The binder covers a patch of the target built from short strands, the start of a helix and nearby loops, with charged side chains in one part and hydrophobic and aromatic ones in another. The target is immunity protein 35 of a polymorphic toxin system from Streptosporangiaceae, and the binder is an antibody Fv.

Target sequence: MPATPMRAPDESAARHQRLVRLGLEVSRHRPARLIRRPNGQWALTVGTETVYCAGAEGVYAYVTHHGLILSPANDEGILHAATHLAGGFTR

Starting design: VH: QVQLVQSGAEVKKPGSSVKVSCKASGGIYNIFLISWVRQAPGQGLEYLGWIIPVLDAAKYNEKFKGRVTITADKSTSTAYMELSSLRSEDTAVYYCARRDVFSYSDSTRMAYWGQGTMVTVSS VL: DVVMTQSPLSLPVTLGQPASISCRSSQSLLGSNGKNDLYWFQQRPGQSPRRLIYKASNRSSGVPDRFSGSGSGTDFTLKISRVEAEDVGVYYCMQRIEHPKTFGQGTKLEIK

Predicted complex (target, then binder):
């Protein structure tokens, strides 16, 4: 069921949902684990990479804990980020 | 500490354009949203728009309909607001303000504002 | 646009006494997450605004606990339990529920 589109949902919830979607896609190829840090922030761990979703105002991106922007956090971007995370670890 | 440093005051003629800069420093990953707000002398605050520089995404208050352009230079961490077709009513102090878009990095920090840039439009 | 209406516009207060500022919106600020997208800012004389309260009732870091926010839907209140000299300035409410963001007219707090 789609969320109420014109009144923005909680931005924290939007980031979490997008990170869940990335985790599901990566998990098709290698282990990925969604964790909640003590400060309440969600993170996705894939091998040695830690990935967050950041953004506001309906515009979000996947970012590593080193600050590298992997992709926009949209349908196309999920595939790009997952390919990076899976390909960087599958040699 | 996060700092927002704006360009200096400007005096402009009606019909011209002004471009105000806002250099942001500090913070983790340089992923933040910059808003632009103005305040006419003796008046309240009026919102102009926002940008997320690293995503090159911006949105404007439609009241200014085609007169305002908000851009950024990611390499210098500087946001810009350009207002064209200036009128005397555009005389104001122009502020940039930062909002963090990482919950873990800035959930307890206050939003930061630049020092303001006075723009005077006189005929 | 959502219209934000503050009252009073001028608020003279004796040092050490409480102060209360009202903000009403032309439509509900209650988001789908159950939180109100209402913010309070303080602008001291000659200074830039600073955020005091986010999501109607949450105090920003570094804001003294004598400041509190309350309300829901269309009616909101900022309270200062005991006014100090440093509290002089103009207070603004702002909504973020709907684009464009809009501010109240401001309430000027003065020591009488």
């Amino acid at each position: 069921m789609p969320a109420t589109p014109m009144r923005a949902p909680d931005e924290s919830a939007a980031r979490h949902q997008r990170l869940v979607r990335l985790g599901l896609e990566v998990s098709r190829h290698r282990p990925a684990r969604l964790i909640r840090r003590p400060n309440g922030q969600w993170a996705l761990t894939v091998g040695t990479e830690t990935v967050y979703c950041a953004g506001a105002e309906g515009v979000y991106a996947y970012v590593t804990h080193h600050g590298l922007i992997l992709s926009p956090a949209n349908d196309e971007g999920i595939l790009h980020a997952a390919t990076h995370l899976a390909g960087g670890f599958t040699r | 500490q996060v700092q927002l440093v704006q360009s200096g005051a400007e005096v402009k003629k009606p019909g011209s354009s002004v471009k105000v800069s806002c250099k942001a420093s500090g913070g983790i990953y340089n992923i933040f949203l910059i808003s632009w707000v103005r305040q006419a002398p003796g008046q309240g605050l009026e919102y102009l728009g926002w940008i997320i520089p690293v995503l090159d995404a911006a949105k404007y208050n439609e009241k200014f309909k085609g007169r305002v352009t908000i851009t950024a230079d990611k390499s210098t961490s500087t946001a810009y607001m350009e207002l064209s077709s200036l009128r005397s009513e555009d005389t104001a102090v122009y502020y940039c303000a930062r909002r963090d878009v990482f919950s873990y990095s800035d959930s307890t920090r206050m939003a930061y504002w630049g020092q303001g840039t006075m723009v005077t439009v006189s005929s | 646009d959502v219209v934000m209406t503050q009252s009073p516009l001028s608020l003279p207060v004796t040092l050490g006494q409480p102060a209360s500022i009202s903000c009403r919106s032309s439509q509900s600020l209650l988001g789908s997450n159950g939180k109100n997208d209402l913010y309070w800012f303080q602008q001291r004389p000659g200074q830039s605004p600073r955020r005091l309260i986010y999501k109607a009732s949450n105090r920003s870091s570094g804001v003294p606990d004598r400041f509190s926010g309350s309300g829901s839907g269309t009616d909101f209140t900022l309270k200062i339990s005991r006014v100090e000299a440093e509290d002089v300035g103009v207070y603004y409410c702002m909504q973020r529920i709907e684009h464009p963001k809009t501010f109240g007219q401001g309430t000027k707090l003065e020591i009488k």

All structures and binding outcomes here are computed from models of the complex, not measured. Binder residues carry H: for the heavy chain or L: for the light chain, numbered sequentially along each, and target residues have no prefix. Each candidate is made from and compared with the reference, the best design so far.

## Candidate 1

H:p.Ser107Asp changes a CDR-H3 residue with no stable target contact, and L:p.Ile97Leu changes a CDR-L3 residue that rests against Arg7. With these replacements, predicted affinity holds about steady, and the starting design remains the reference.

L:Leu97 only grazes Ala8. The backbone hydrogen bond between L:Ser28 and Arg7 disappears, as does the contact of H:Tyr104 with Gln41, suggesting that these interactions contribute little here.

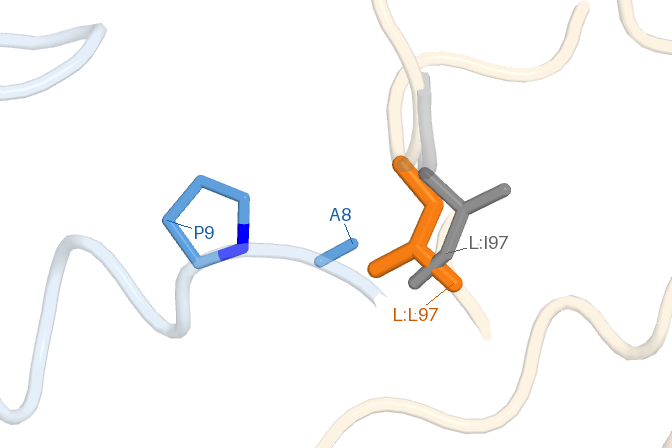
L:p.Ile97Leu is shown near Ala8 and Pro9, with the old side chain gray, the new one orange and target residues blue. The close-ups each come from a single predicted structure, whose polar contacts are dashed; the discussion ignores those that don't recur across predictions.

## Candidate 2

H:p.Ser103Leu replaces a CDR-H3 serine that just brushes Arg15 and Gln41. Against the reference, this candidate wins on predicted affinity by a wide margin and becomes the new reference.

H:Leu103 lies against Tyr52, while H:Tyr29 stops packing against His65. The likely source of the gain is a larger, nonpolar side chain covering an aromatic surface that serine cannot reach.

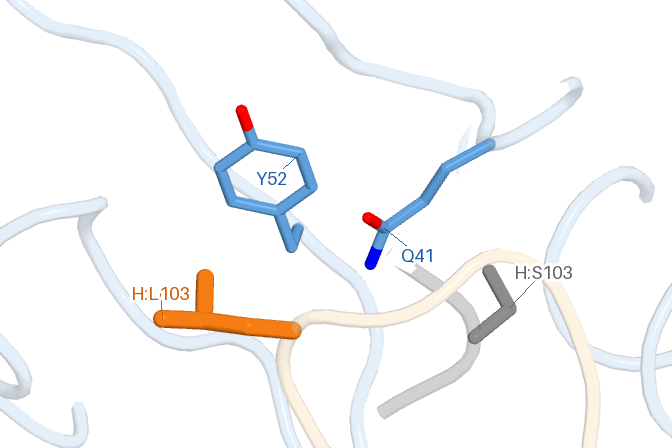
H:p.Ser103Leu is shown with Gln41 and Tyr52.

## Candidate 3

H:p.Ala57Ile enlarges a CDR-H2 residue touching Val59, and L:p.Ile97Leu again alters the side chain against Arg7. Edited this way, the binder is expected to bind far less strongly, and neither replacement is kept.

The model cannot place the binder reliably, so no new contacts can be assigned. Since L:Leu97 is tolerated in candidate 1, suspicion falls on H:Ile57, whose branching near the backbone may fit poorly, although its effect is not isolated.

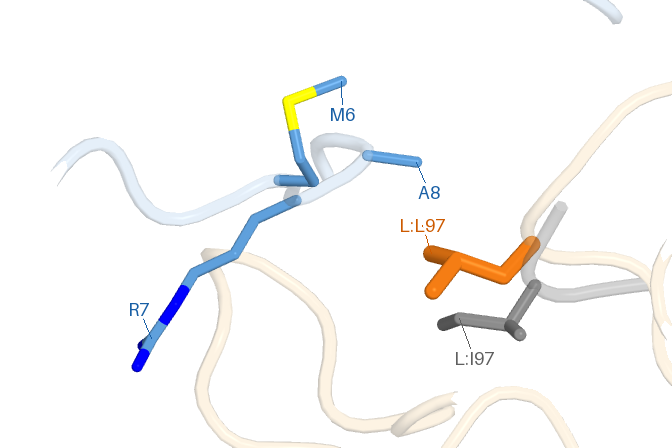
L:p.Ile97Leu is shown with Met6, Arg7 and Ala8.

## Candidate 4

L:p.Leu30Met changes a CDR-L1 residue in marginal contact with Arg7. When it is applied, binding is predicted to weaken, so the reference stands.

L:Met30 finds no lasting partner. H:Tyr29 regains its packing with His65 and H:Tyr104 reaches Ser12, but H:Leu103 leaves Tyr52. That loss may explain the decline, though the contacts do not show how a light-chain replacement causes it.

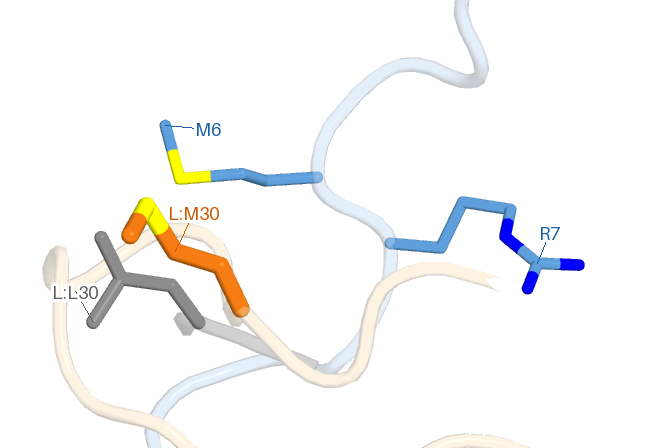
L:p.Leu30Met is shown beside Met6 and Arg7.

## Candidate 5

H:p.Phe32Tyr adds a hydroxyl to a CDR-H1 residue without a consistent target contact, and H:p.Val54Ala trims a CDR-H2 residue resting on Ile69. Grafting both onto the reference improves its modelled grip, and both are carried forward.

H:Tyr32 still does not engage the target, and H:Ala54 only skims Ile69. H:Phe102, however, gains a backbone hydrogen bond to Arg15. The heavy-chain loops may settle more favorably, but neither replacement can be credited alone.

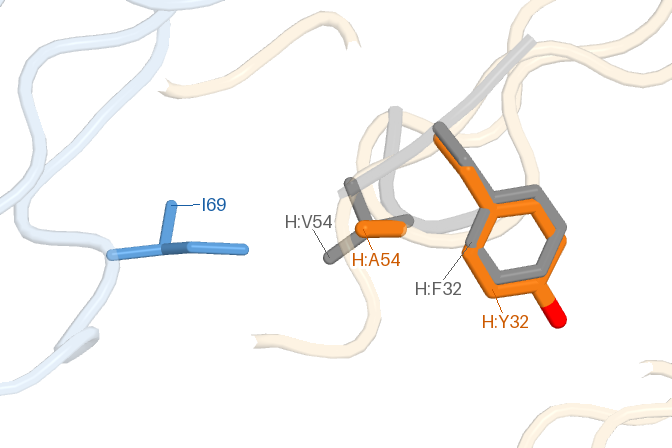
H:p.Val54Ala and H:p.Phe32Tyr are shown with Ile69.

## Candidate 6

H:p.Tyr29Leu removes a CDR-H1 tyrosine that hydrogen-bonds to the His65 backbone and lies along His66 and Gly67. H:p.Ile52Val shortens a CDR-H2 side chain touching Ala56. Set against the reference, this candidate is a much weaker predicted binder and is dropped.

No dependable binding geometry emerges. Leucine lacks both the ring and the hydroxyl of tyrosine, and valine has less reach than isoleucine, so either replacement or both could be responsible.

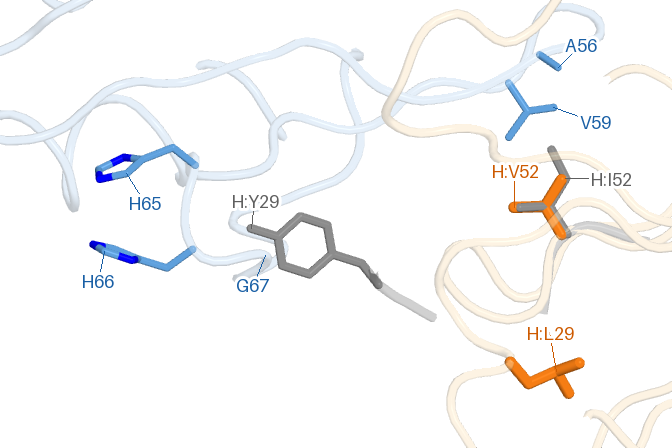
H:p.Tyr29Leu and H:p.Ile52Val are overlaid on the reference pose with Ala56, Val59, His65, His66 and Gly67.

## Candidate 7

H:p.Ala57Phe puts a ring at the position touching Val59, and H:p.Arg99Asn replaces a CDR-H3 arginine salt-bridged to Glu11. With the binder so modified, its computed affinity falls, and the reference is unchanged.

H:Phe57 still meets Val59, so bulk alone seems not to prevent docking. H:Asn99 has no stable partner. H:Arg109 pairs with Glu57 and L:Leu30 gains a backbone hydrogen bond to Arg7, but H:Ile52 leaves Ala56 and L:Asn33 loses its hydrogen bond to Asp10. These scattered shifts do not single out either replacement.

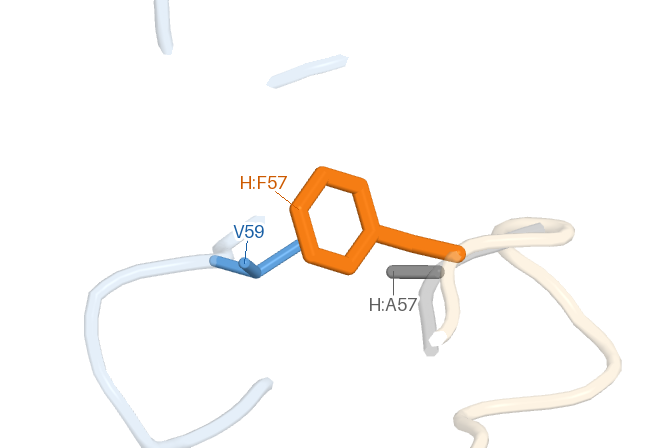
H:p.Ala57Phe is shown beside Val59.

## Candidate 8

H:p.Trp50Arg replaces a CDR-H2 ring lying against Glu57. H:p.Val101Ile extends a CDR-H3 residue that covers Gly55 and Ala56 and hydrogen-bonds through its backbone to Arg15 and Gly55. Against the reference, the candidate roughly ties on predicted affinity and is not adopted.

H:Arg50 and H:Arg99 both form salt bridges with Glu57, which H:Leu33 now also touches. H:Ile101 keeps the Gly55 and Ala56 interactions but loses the Arg15 bond, and H:Ile52 leaves Ala56. The gains and losses may cancel.

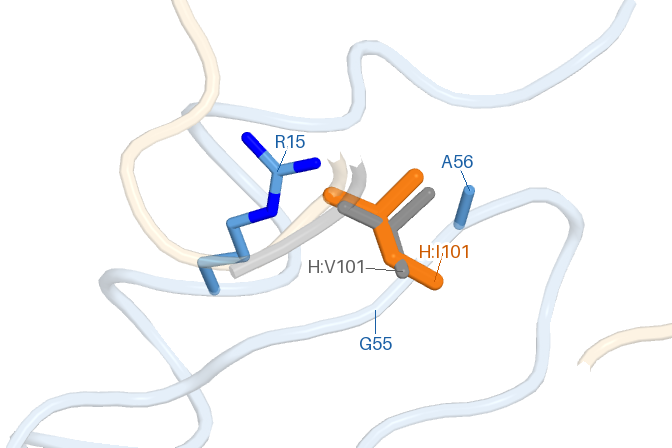
H:p.Val101Ile is shown with Arg15, Gly55 and Ala56.

## Candidate 9

L:p.Lys101Tyr replaces the CDR-L3 lysine that forms a salt bridge with Glu57. If edited this way, the binder is expected to bind less strongly, so the lysine stays.

L:Tyr101 rests against Glu57 and hydrogen-bonds to it, but a neutral hydroxyl is probably a poor substitute for a positive charge. H:Ile31 gains contact with Ala54, while H:Val101 and H:Phe102 both lose their backbone bonds to Arg15, which may add to the cost.

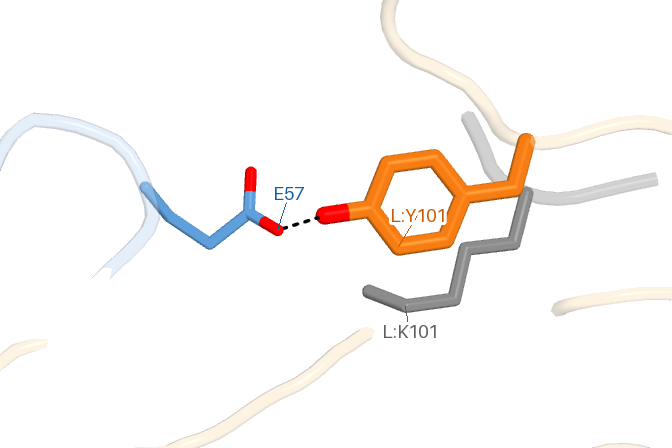
L:p.Lys101Tyr is shown beside Glu57.

## Candidate 10

H:p.Arg99Ser changes only the heavy-chain arginine paired with Glu11. When it is applied, modelled binding persists about unchanged, and the reference is retained.

H:Ser99 makes no lasting contact, H:Phe102 leaves Ala54, and L:Asn33 loses its bond to Asp10. In exchange, H:Ile31 reaches Ala54, and backbone hydrogen bonds link H:Tyr104 to Gln41 and L:Leu30 to Arg7. This salt bridge appears dispensable, which makes H:Phe57 the likelier liability in candidate 7, though asparagine and serine need not behave alike.

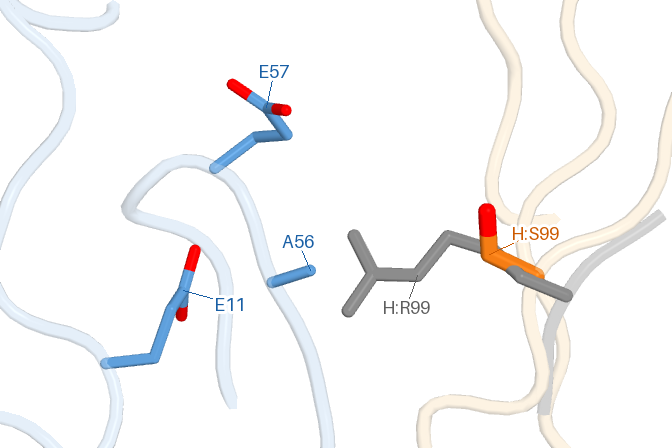
H:p.Arg99Ser is shown with Glu11, Ala56 and Glu57.

## Candidate 11

H:p.Val101Thr introduces a hydroxyl at the residue that covers Gly55 and Ala56 and bonds to Arg15 and Gly55. L:p.Ser28Leu changes a CDR-L1 residue whose backbone bonds to Arg7. Grafting them onto the reference greatly loosens its predicted grip, and both are discarded.

H:Thr101 keeps the Gly55 and Ala56 interactions, but neither it nor H:Phe102 bonds to Arg15, and L:Leu28 disengages from the target. Candidate 1 loses the same Arg7 bond without evident cost, so polarity at H:101 is a plausible cause, though a penalty from the leucine cannot be excluded.

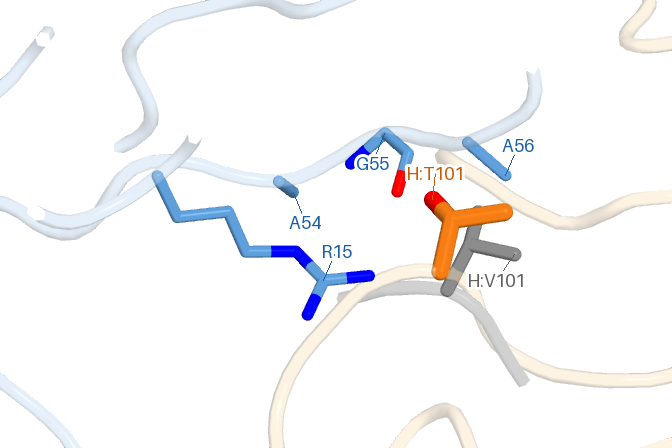
H:p.Val101Thr is shown with Arg15, Ala54, Gly55 and Ala56.

## Candidate 12

H:p.Phe102Trp enlarges a CDR-H3 residue that sits against Tyr52, Ala54 and Val63 and bonds through its backbone to Arg15. L:p.Arg96Ser replaces a CDR-L3 arginine salt-bridged to Glu11. Set against the reference, the candidate is predicted to be a roughly equivalent binder and is not carried forward.

H:Trp102 retains the packing, extends to His65 and Gly67, and bonds through its backbone to Gln41 instead of Arg15. L:Ser96 has no steady partner, and L:Ser28 loses its Arg7 bond. Broader packing may offset the lost salt bridge, or both changes may matter little.

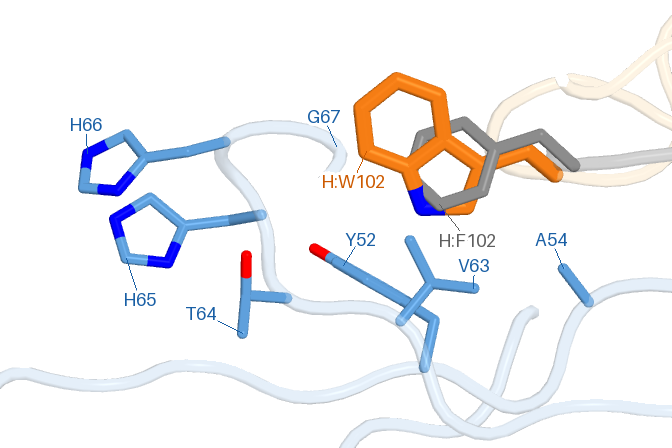
H:p.Phe102Trp is shown with Tyr52, Ala54 and the stretch from Val63 to Gly67.

## Candidate 13

H:p.Leu103Tyr places a ring at the position touching Tyr52, and L:p.Asn33Ser shortens a CDR-L1 residue that contacts and hydrogen-bonds to Asp10. Through these replacements, predicted affinity rises, and the candidate becomes the reference.

H:Tyr103 spans Gln41 and Tyr52, while L:Ser33 preserves the Asp10 interactions. H:Tyr104 gains packing with Glu11 and a backbone bond to Gln41, although H:Phe102 leaves Ala54. A ring with a polar tip plausibly suits this mixed aromatic and amide surface, but the serine may share the credit.

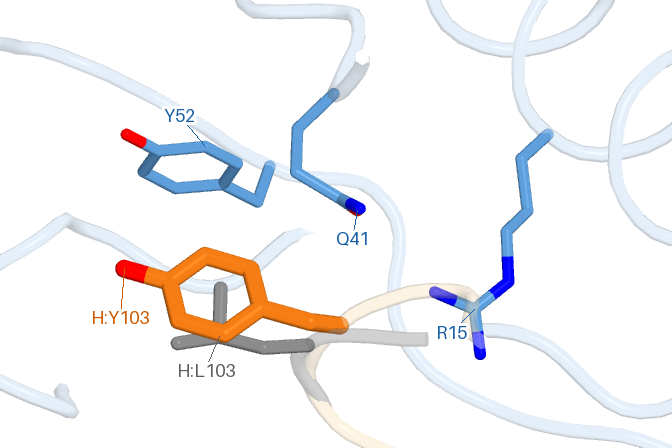
H:p.Leu103Tyr is shown with Arg15, Gln41 and Tyr52.

## Candidate 14

H:p.Val101Leu and H:p.Phe102Trp change neighbors whose backbones both bond to Arg15. The valine also bonds to Gly55 and covers Gly55 and Ala56, while the phenylalanine meets Tyr52 and Val63. Against the reference, the candidate loses on computed affinity and is set aside.

H:Leu101 still covers Gly55 and Ala56, and H:Trp102 touches Val63 and Gly67, but their backbone bonds to the target are gone. H:Tyr29 releases His65 and His66, while H:Asn30 gains a bond to the Gly67 backbone. Since tryptophan is tolerated in candidate 12, the leucine or the combined bulk probably displaces the loop.

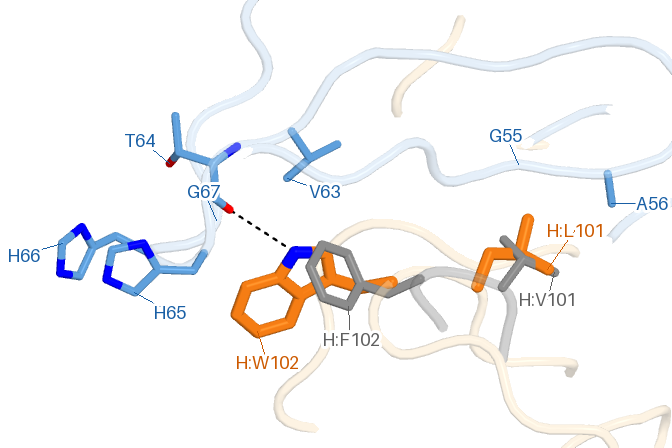
H:p.Phe102Trp and H:p.Val101Leu are shown with Gly55, Ala56 and the stretch from Val63 to Gly67.

## Candidate 15

H:p.Arg109Asp reverses the charge of a CDR-H3 residue with no persistent target contact. So edited, the binder is expected to bind about as strongly, and the reference stays.

H:Asp109 likewise finds no partner, and the other contacts hold. The position probably lies too far outside the interface for its charge to matter.

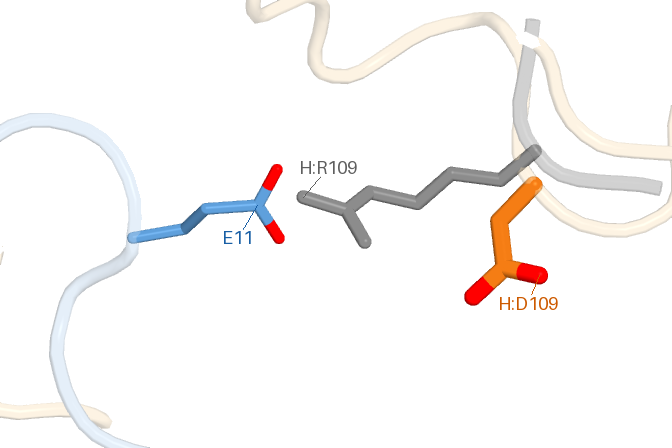
H:p.Arg109Asp is shown with Glu11.

## Candidate 16

L:p.Ser32Asp adds a negative charge to a CDR-L1 residue that lightly brushes Arg7, Pro9 and Asp10. When it is applied, binding is predicted to remain much the same, and the replacement is not kept.

L:Asp32 merely grazes Asp10 and forms no salt bridge with Arg7. Solvent probably screens the charge at this edge of the interface.

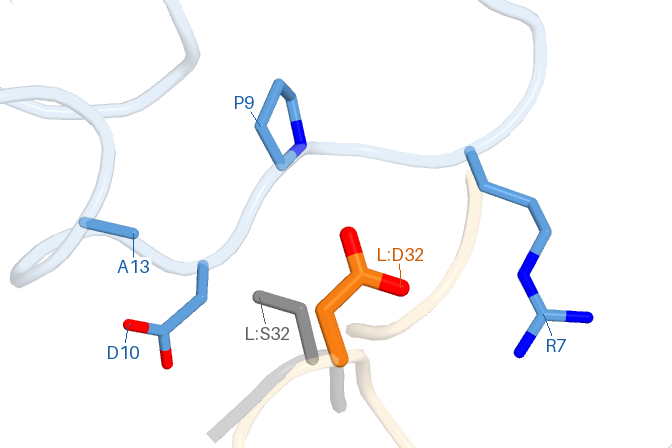
L:p.Ser32Asp is shown with Arg7, Pro9, Asp10 and Ala13.

## What the predictions favor

Candidate 13 is the best of the series, with a confidently modelled interface and far better predicted binding than the starting design. It differs from the start by H:p.Phe32Tyr, H:p.Val54Ala, H:p.Ser103Tyr and L:p.Asn33Ser.

Final design: VH: QVQLVQSGAEVKKPGSSVKVSCKASGGIYNIYLISWVRQAPGQGLEYLGWIIPALDAAKYNEKFKGRVTITADKSTSTAYMELSSLRSEDTAVYYCARRDVFYYSDSTRMAYWGQGTMVTVSS VL: DVVMTQSPLSLPVTLGQPASISCRSSQSLLGSSGKNDLYWFQQRPGQSPRRLIYKASNRSSGVPDRFSGSGSGTDFTLKISRVEAEDVGVYYCMQRIEHPKTFGQGTKLEIK

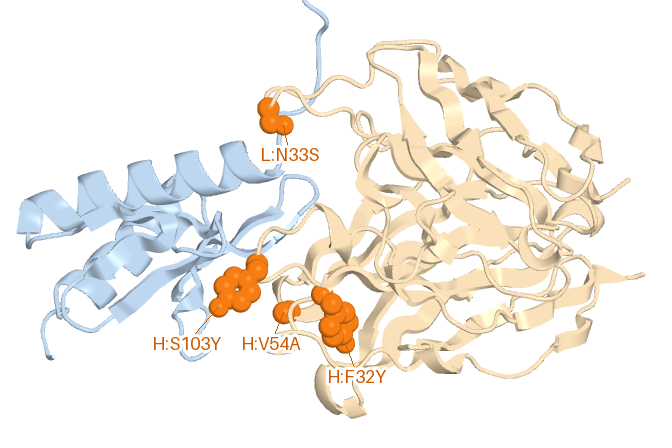
The final complex is shown with the target pale blue, the binder pale orange and the side chains that differ from the start as orange spheres.

CDR-H3 carries the center of the interface. The predictions favor a large hydrophobic or aromatic residue at H:103 against Tyr52, the only position where a lone replacement gives a gain. They also favor an aromatic at H:102 over Val63 and a nonpolar, beta-branched residue at H:101 over Gly55 and Ala56, with H:Tyr104 lying along the helix. The backbone appears to matter too: losing the Arg15 bond from either H:101 or H:102 is tolerated, but every candidate that loses both has weaker predicted binding.

Around this center, the models favor a positive charge at L:101 facing Glu57, leucine over methionine at L:30, and a small hydrogen-bonding residue at L:33 for Asp10. Paired replacements give less certain support for tyrosine at H:29 against the His65 loop, isoleucine at H:52 against Ala56, and alanine at H:54 and H:57. The Glu11 salt bridges appear individually expendable, and acidic residues at H:107, H:109 or L:32 bring no evident benefit. The changes to avoid, on these predictions, are neutralizing L:Lys101 and, more tentatively, enlarging H:Ala57, shrinking H:Tyr29 and H:Ile52 together, or placing threonine or leucine at H:101.